# Minibinder substitutions against a TIGR02450 family Trp-rich protein

The target is a TIGR02450 family Trp-rich protein from *Fluviicoccus keumensis*.

Target sequence: MKPILNGPVMPSPVRLNPRKLHLSKWTAVQPQRKELHFLVTRVLLPDDPAQPITDVEMEAVYSHRRFILPWKALTDTAVWRQGWH

Starting binder: QSLAEIIYNIALLQVGEELGKEDDEVFKKVAEEERSYFLKKFVELKKSAAENGYSEIEFYEFFFDFFKGAMIEKVANQ

The predicted pose of the binder on its target:
């Protein structure tokens, strides 16, 4: 972590609260198959509520394709940008 | 006519006007092709939004914004 001189110049880790991801909007930084925009359609709750949330269901807007993704993958800014851009 | 159909028709008219696409043939074609998808999404997402504590107003604002952004992307990929 670099020292702060006049404010943050270092890369900030993306921090997400999985409990707040429902209906969040995401953009693929490098779209494939024309799939640019995505929606979190479900936050998958574990059977044991003492266990952490690990997964979300995503839907590609263009293709309607749904898939399960570990929510922490959304913190990778080389792949995902929050919002629809 | 179901609630989903009523809201879809309102969203289509409002978003079409906001985008200047009321008479655009591509916009109308995509809306017709995607109608059952959006009706299904409305029903599904309204239920999950209520389960997650969204008010009805919050959900309708979300749905109109979702419809608008989705239509922009789908039309652009025609």
């Amino acid at each position: 972590m670099k020292p702060i001189l006049n404010g943050p110049v270092m890369p900030s880790p993306v921090r997400l609260n999985p409990r707040k991801l429902h209906l969040s909007k995401w953009t693929a930084v490098q779209p494939q198959r024309k799939e640019l925009h995505f929606l979190v359609t479900r936050v998958l709750l574990p059977d044991d509520p003492a266990q952490p949330i690990t997964d979300v269901e995503m839907e590609a807007v263009y293709s309607h394709r749904r898939f399960i993704l570990p929510w922490k993958a959304l913190t990778d800014t080389a792949v995902w940008r929050q919002g629809w851009h | 006519q179901s609630l989903a159909e009523i809201i879809y028709n309102i969203a289509l008219l409002q978003v079409g006007e906001e985008l200047g696409k009321e008479d655009d043939e591509v916009f109308k074609k995509v809306a017709e092709e995607e109608r059952s998808y959006f009706l299904k999404k409305f029903v599904e997402l309204k239920k999950s939004a209520a389960e997650n504590g969204y008010s009805e107003i919050e959900f309708y604002e979300f749905f109109f914004d979702f419809f608008k952004g989705a239509m922009i992307e789908k039309v652009a990929n025609q």

All structures and outcomes here are computed predictions, with no experimental check.

## The contact faces of helices 2 and 3

Round 1 applies Glu34→Arg + Ser48→Arg to the starting binder, the first baseline, and predicted affinity is far lower. Both original residues lie on helix 2 and hydrogen bond to target histidines, Glu34 to His64 and Ser48 to His22. The variant has no reliable placement on the target, so its contacts cannot be read. Long, positive arginines may be poor replacements for an acid and a small hydroxyl.

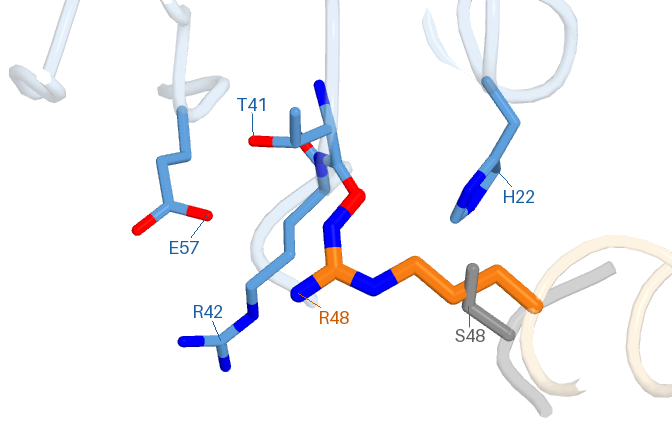
Ser48→Arg beside target His22, Thr41, Arg42 and Glu57, with the old side chain gray, the new one orange and the target's residues blue. Each close-up shows one of several predicted models, with close polar atoms joined by dashes; the text counts only contacts that most of the models share.

In round 2, Glu34→His + Phe62→Leu is predicted to weaken binding sharply. Phe62, on helix 3, normally rests against the target's Leu23 and Leu39. Leucine is hydrophobic but smaller, and histidine lacks the charge of Glu34. Either could matter, but the complex is too uncertain to tell.

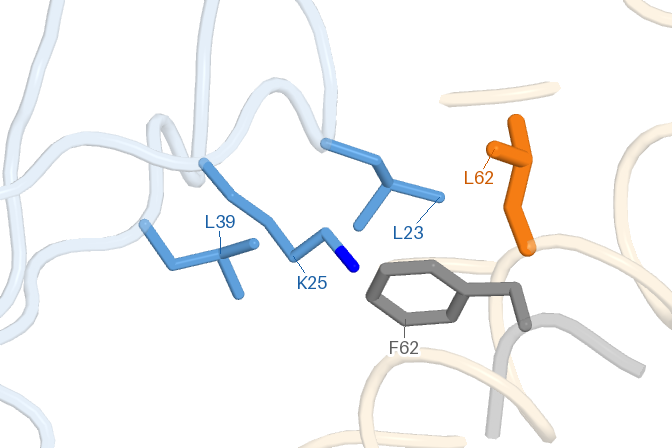
Phe62→Leu with target Leu23, Lys25 and Leu39.

Round 3, Phe62→Met + Glu73→Val, also leaves predicted affinity far below the baseline. Met62 reaches the target's Leu23 but not Leu39. Glu73, further along helix 3, hydrogen bonds to the backbone of target Leu36 and His37 and packs against His37 and Val61. Valine has no polar tip and keeps only the His37 packing. Helix 2 gains contacts with target Thr41 but loses the bond from Glu34 to target His64, suggesting that the disturbance spreads.

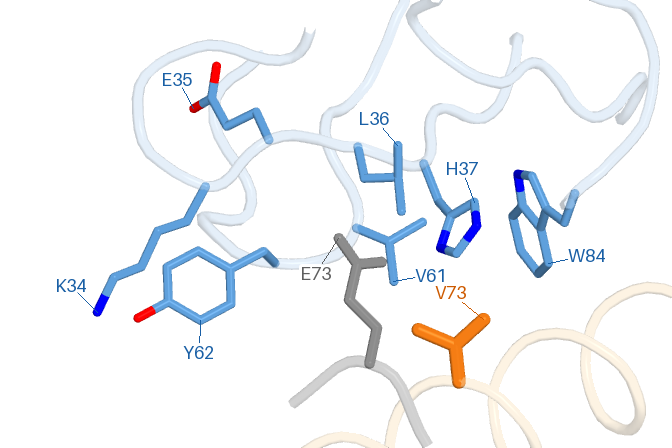
Glu73→Val with target Leu36, His37, Val61 and their neighbours.

Round 4 tries Ser48→His + Phe66→Trp, which is predicted to diminish binding greatly. In the baseline, Phe66 on helix 3 makes hydrophobic contact with the target's Leu39 and Trp84. Both substitutions add bulk, so crowding is plausible, though no dependable complex emerges to show it.

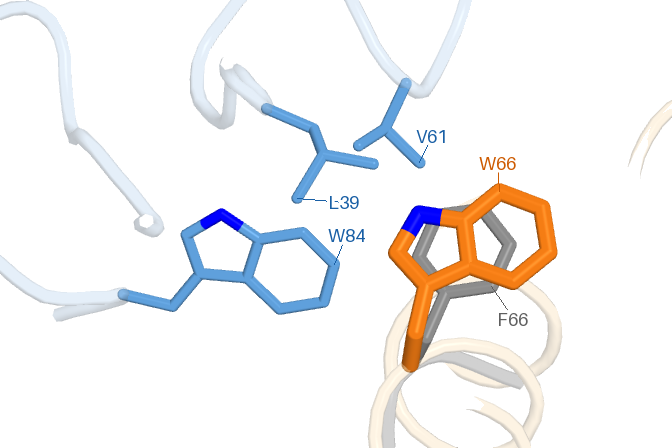
Phe66→Trp with target Leu39, Val61 and Trp84.

## Around the target's Glu59 and His64

With Glu34→Thr + Tyr37→Thr in round 5, predicted affinity drops steeply. Tyr37 on helix 2 does two jobs, hydrogen bonding to the target's Glu59 and packing against Glu59 and His64. Thr37 retains only the His64 packing, and Thr34 makes no lasting contact. Threonine offers a hydroxyl but is probably too short to deliver it to either partner.

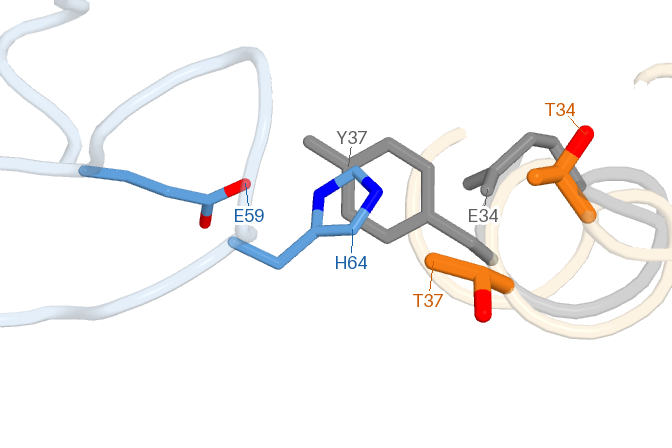
Glu34→Thr + Tyr37→Thr with target Glu59 and His64.

Round 6 makes Glu34→Gln + Phe62→Met, and binding is predicted to weaken greatly. Gln34 preserves the hydrogen bond to the target's His64, though without a charge. Met62 again misses target Leu39, and the binder's Tyr54 stops packing on target Leu23. Thinner coverage of these leucines is a plausible cause, but the lost charge cannot be excluded.

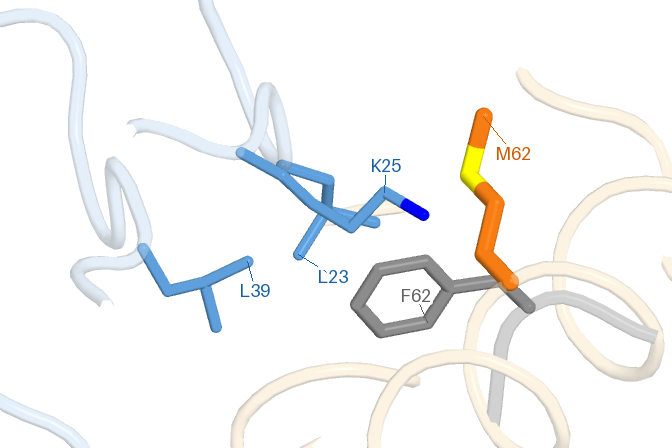
Phe62→Met with target Leu23, Lys25 and Leu39.

For round 7, Tyr37→Arg + Asp65→Gln, predicted affinity is lower. Arginine might seem a natural partner for the target's Glu59, yet Arg37 only packs against target His64. On helix 3, neutral Gln65 gives up the salt bridge from Asp65 to target Lys25 and merely grazes that residue and target Trp84. The binder's Lys41 gains a hydrogen bond to target His64, apparently too little to compensate.

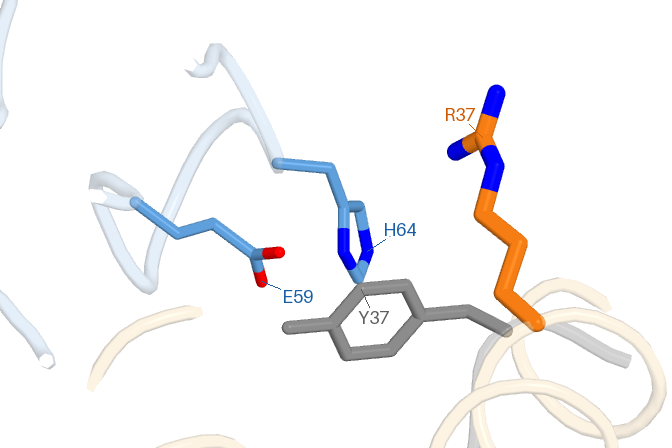
Tyr37→Arg with target Glu59 and His64.

## Along helices 1 and 2

Round 8 introduces Ile7→Val + Ala49→Val and is predicted to strengthen binding. Position 7 on helix 1 has no lasting target contact before or after. On helix 2, Ala49 brushes the target's His22 and Leu23, while Val49 brushes only Leu23. Elsewhere, the binder's Phe62 gains packing on target Lys25, Asn52 loosens from target His22, and Glu44 trades one acidic target neighbour, Glu57, for another, Glu59. These contacts do not clearly explain the gain, which may come from packing within the binder. Both valines enter the baseline.

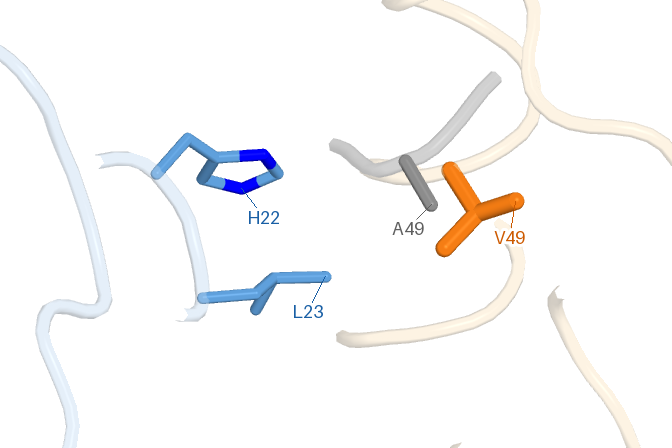
Ala49→Val with target His22 and Leu23.

Against this new baseline, round 9's Tyr37→Gln + Lys41→Arg gives a much lower predicted affinity. Lys41 on helix 2 forms a salt bridge with the target's Glu59 while lying close to the positive target Arg66. Arginine keeps the charge in a larger group that may be harder to fit there, and Gln37 removes the aromatic ring. The variant's position on the target is unresolved.

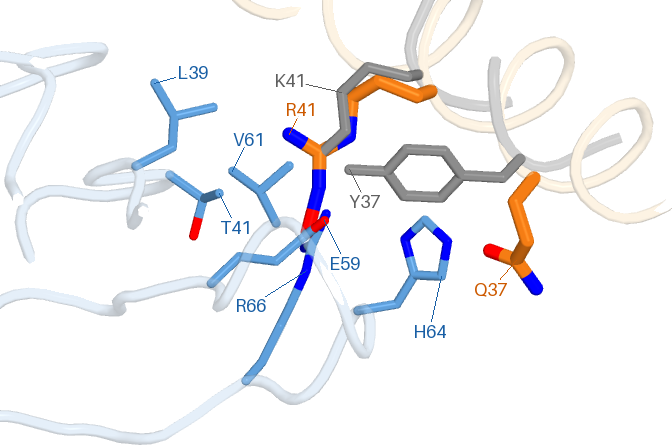
Tyr37→Gln + Lys41→Arg with target Glu59, His64, Arg66 and nearby residues.

In round 10, Tyr37→Phe + Leu45→Gln is predicted to diminish binding severely, again without a trustworthy complex. Phenylalanine keeps the ring but lacks the hydroxyl that bonds to the target's Glu59. Glutamine puts a polar group where Leu45 on helix 2 meets target Leu23, so the result cannot be assigned to the hydroxyl alone.

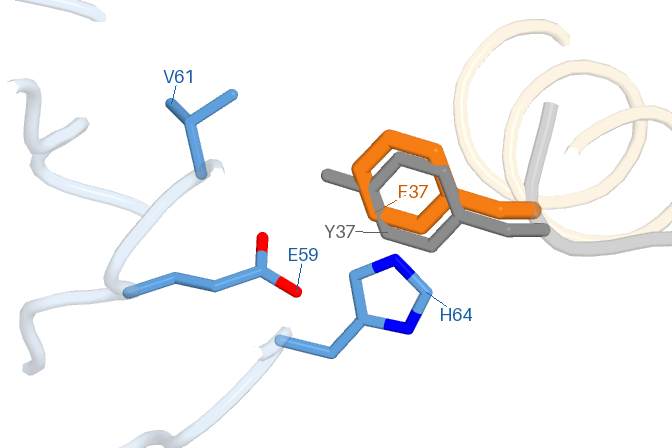
Tyr37→Phe with target Glu59, Val61 and His64.

## Helix 3 beside the target's Lys34 to His37

Round 11, Glu73→Trp + Asn77→Ile, leaves predicted affinity essentially unchanged. Trp73 gives up glutamate's bonds to the backbone of target Leu36 and His37. Instead it bonds to the backbone of target Lys34 and packs against Lys34, Leu36 and Tyr62. Ile77, near the binder's end, lies on target Lys34 and Tyr62 as asparagine does. The binder's Phe66 gains target Val61, while Lys74 loses its bond to target His64. Gains and losses seem to balance, and the baseline is kept.

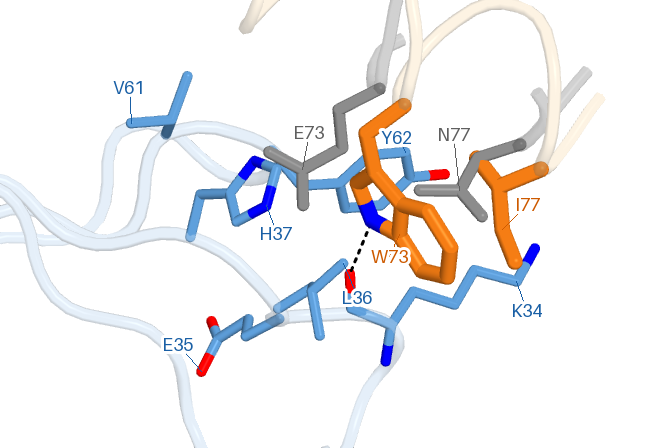
Glu73→Trp + Asn77→Ile with target Lys34, Leu36, His37, Tyr62 and their neighbours.

Predicted affinity falls a long way with round 12's Tyr37→Ser + Glu73→Gln. Serine is probably too small to span the target's Glu59 and His64 as tyrosine does. Glutamine matches the length of Glu73 but turns one acceptor oxygen into a donor group, which may suit the target backbone less well. No convincing arrangement is found to test either idea.

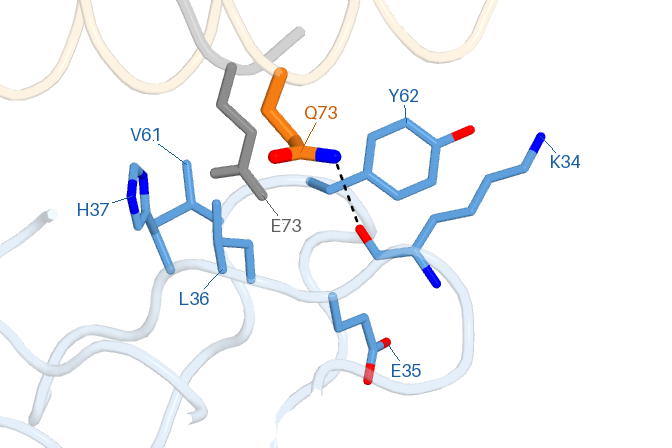
Glu73→Gln with target Leu36, His37 and surrounding residues.

Round 13 pairs Tyr37→Lys + Glu73→Asp and is predicted to weaken binding heavily, with the placement again uncertain. Aspartate keeps the charge but may fall short of the backbone of target Leu36 and His37. Lysine could in principle pair with target Glu59, but has no ring to lay against target His64.

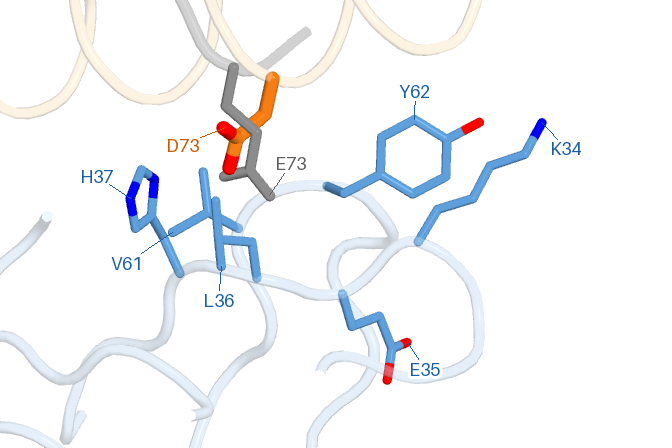
Glu73→Asp with target Leu36, His37 and surrounding residues.

## The target's His22 to Lys25 and Val61 to His64

In round 14, Phe62→Gly + Lys74→Gln makes predicted affinity far lower. Glycine abandons the packing on the target's Leu23 and Lys25 and may also destabilize helix 3. Lys74, on the same helix, hydrogen bonds to target His64 and to the backbone of target Val61 and Tyr62. Gln74 keeps the backbone bonds, loses His64 and shifts its packing from Val61 to Tyr62. New contacts from the binder's Glu73 to target His37 and Val61 do not appear to make up the difference.

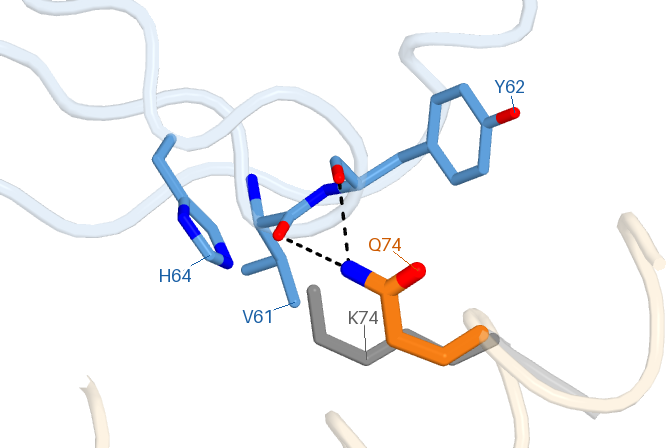
Lys74→Gln with target Val61, Tyr62 and His64.

Round 15 uses Phe62→Leu + Asp65→Trp, and a large loss of binding is predicted. Both original residues engage the target's Lys25, Phe62 by packing and Asp65 by a salt bridge. The substitutions shrink the first and replace the second with a bulky neutral ring. That may undo the grip on this lysine, although the modelled complex is too doubtful to confirm it.

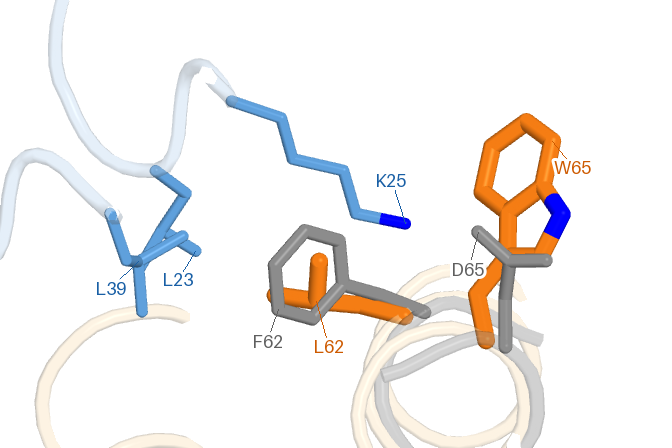
Phe62→Leu + Asp65→Trp, with the variant laid onto the earlier design's pose beside target Leu23, Lys25 and Leu39.

Glu34→Lys + Ser48→Asn, in round 16, is predicted to diminish binding sharply. As in round 1, the residues bonding to the target's His64 and His22 change together, and the binder finds no reliable position. Charge reversal at 34, a larger polar group at 48, or both may be responsible.

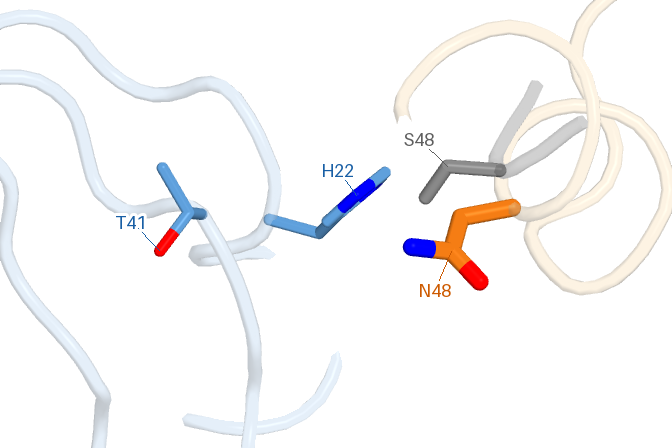
Ser48→Asn with target His22 and Thr41.

Round 17 brings Phe62→Trp + Gly69→Asp, and predicted affinity is much lower. Trp62 actually extends the contacts, packing on the target's Leu23, Lys25 and Leu39 and bonding to the Leu23 backbone. Where Gly69 on helix 3 hardly meets target Trp84, Asp69 presses a charged group against its ring. The binder's Phe66 loses target Leu39, and Lys74 stops packing on target Val61. The added bulk may displace these neighbours, or the acid may be costly to bury.

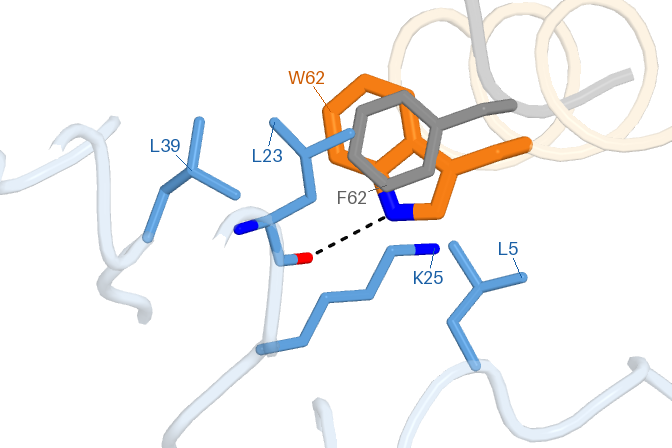
Phe62→Trp with target Leu5, Leu23, Lys25 and Leu39.

With round 18's Phe62→Met + Lys74→Met, binding is predicted to weaken greatly. Met62 holds the target's Leu23 but not Lys25. Met74 still packs on target Val61, but without lysine's amino group it loses the bonds to target His64 and the Val61 and Tyr62 backbone. A similar shape apparently cannot replace that polar chemistry, though Met62 may share the blame.

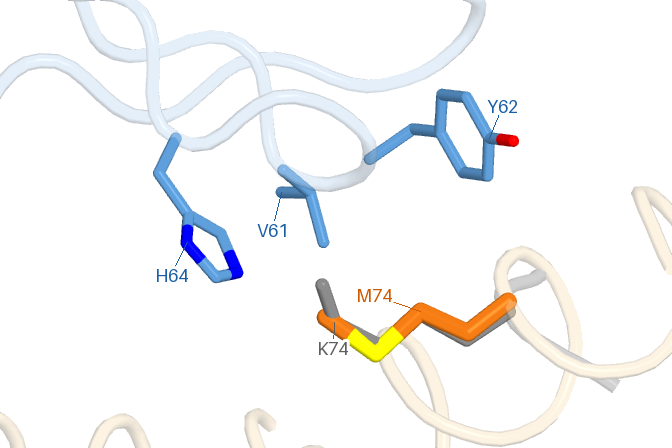
Lys74→Met with target Val61, Tyr62 and His64.

Round 19 makes Tyr8→Phe + Asn52→Leu and is predicted to boost binding. Position 8 on helix 1 makes no lasting target contact with either ring. At the end of helix 2, Asn52 only grazes the target's His22, whereas Leu52 packs against Pro3, His22 and Leu23. The binder's Ser48 gains packing on target Leu23 as Leu45 loses it, and Glu73 now packs on target Leu36. A hydrophobic side chain filling this largely nonpolar corner is the likeliest explanation, though Phe8 is not tested separately. Both substitutions are carried forward.

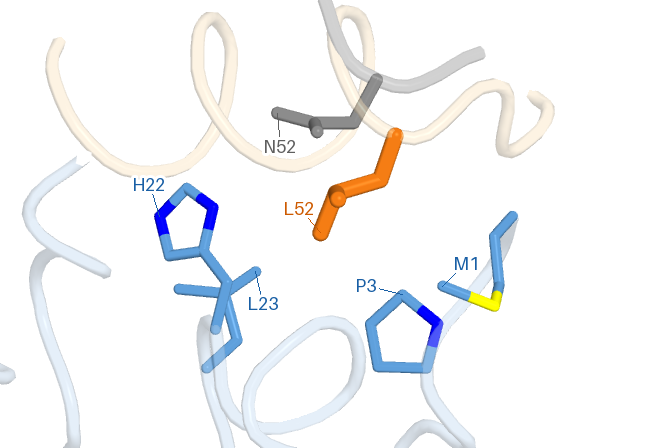
Asn52→Leu, with the old binder laid onto the new pose beside target Met1, Pro3, His22 and Leu23.

## The resulting complex

The best design is that of round 19, carrying Ile7→Val + Tyr8→Phe + Ala49→Val + Asn52→Leu. Its predicted affinity is far higher than the starting binder's, and its interface is modelled with confidence.

Final binder: QSLAEIVFNIALLQVGEELGKEDDEVFKKVAEEERSYFLKKFVELKKSVAELGYSEIEFYEFFFDFFKGAMIEKVANQ

The target's N-terminal segment now takes part. The binder's Gly53 backbone bonds to target Lys2, and Tyr54 packs on target Lys2, Pro3 and Leu5 while bonding to the Pro3 backbone. Further along, the binder's Phe62 and Asp65 both touch target Asn6.

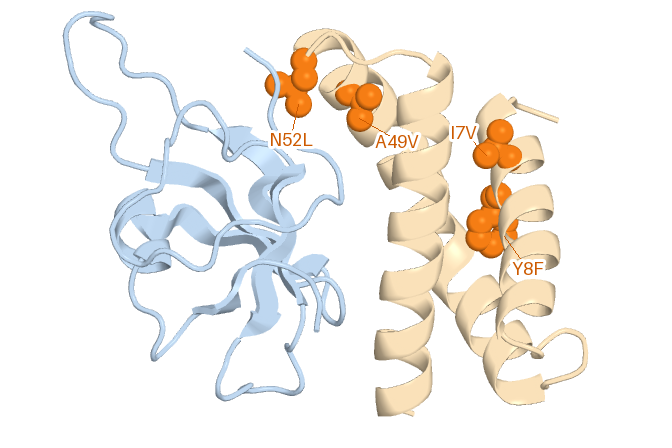
The whole final complex, with the target pale blue, the binder pale orange and side chains that differ from the start as orange spheres.

## What the predictions favor for this target

Every round changes two positions, so preferences for individual residues remain inferences. The predictions favor hydrophobic coverage of the target's Pro3, Leu23, Leu39 and Trp84, supplied by leucine at binder position 52 and phenylalanines at 62 and 66. Every variant that replaces Phe62, whether with something smaller or larger, has much lower predicted affinity.

Around that core, they favor polar side chains of the right reach. On helix 2 these are Glu34 for target His64, Tyr37 for target Glu59 and His64, Lys41 for target Glu59, and a small Ser48 for target His22. On helix 3, Asp65 pairs with target Lys25, and Lys74 donates hydrogen bonds to target His64 and the Val61 and Tyr62 backbone. Position 73 appears to need enough length and suitable bonding to the target backbone between Lys34 and His37, provided by glutamate or, alongside Ile77, by tryptophan.

The predictions argue against shortening these polar side chains or removing their charges and hydroxyls, enlarging positions 48 and 66, or placing an acid against the target's Trp84. They favor leaving the established contacts intact and making modest nonpolar changes at residues that touch the target only lightly or not at all.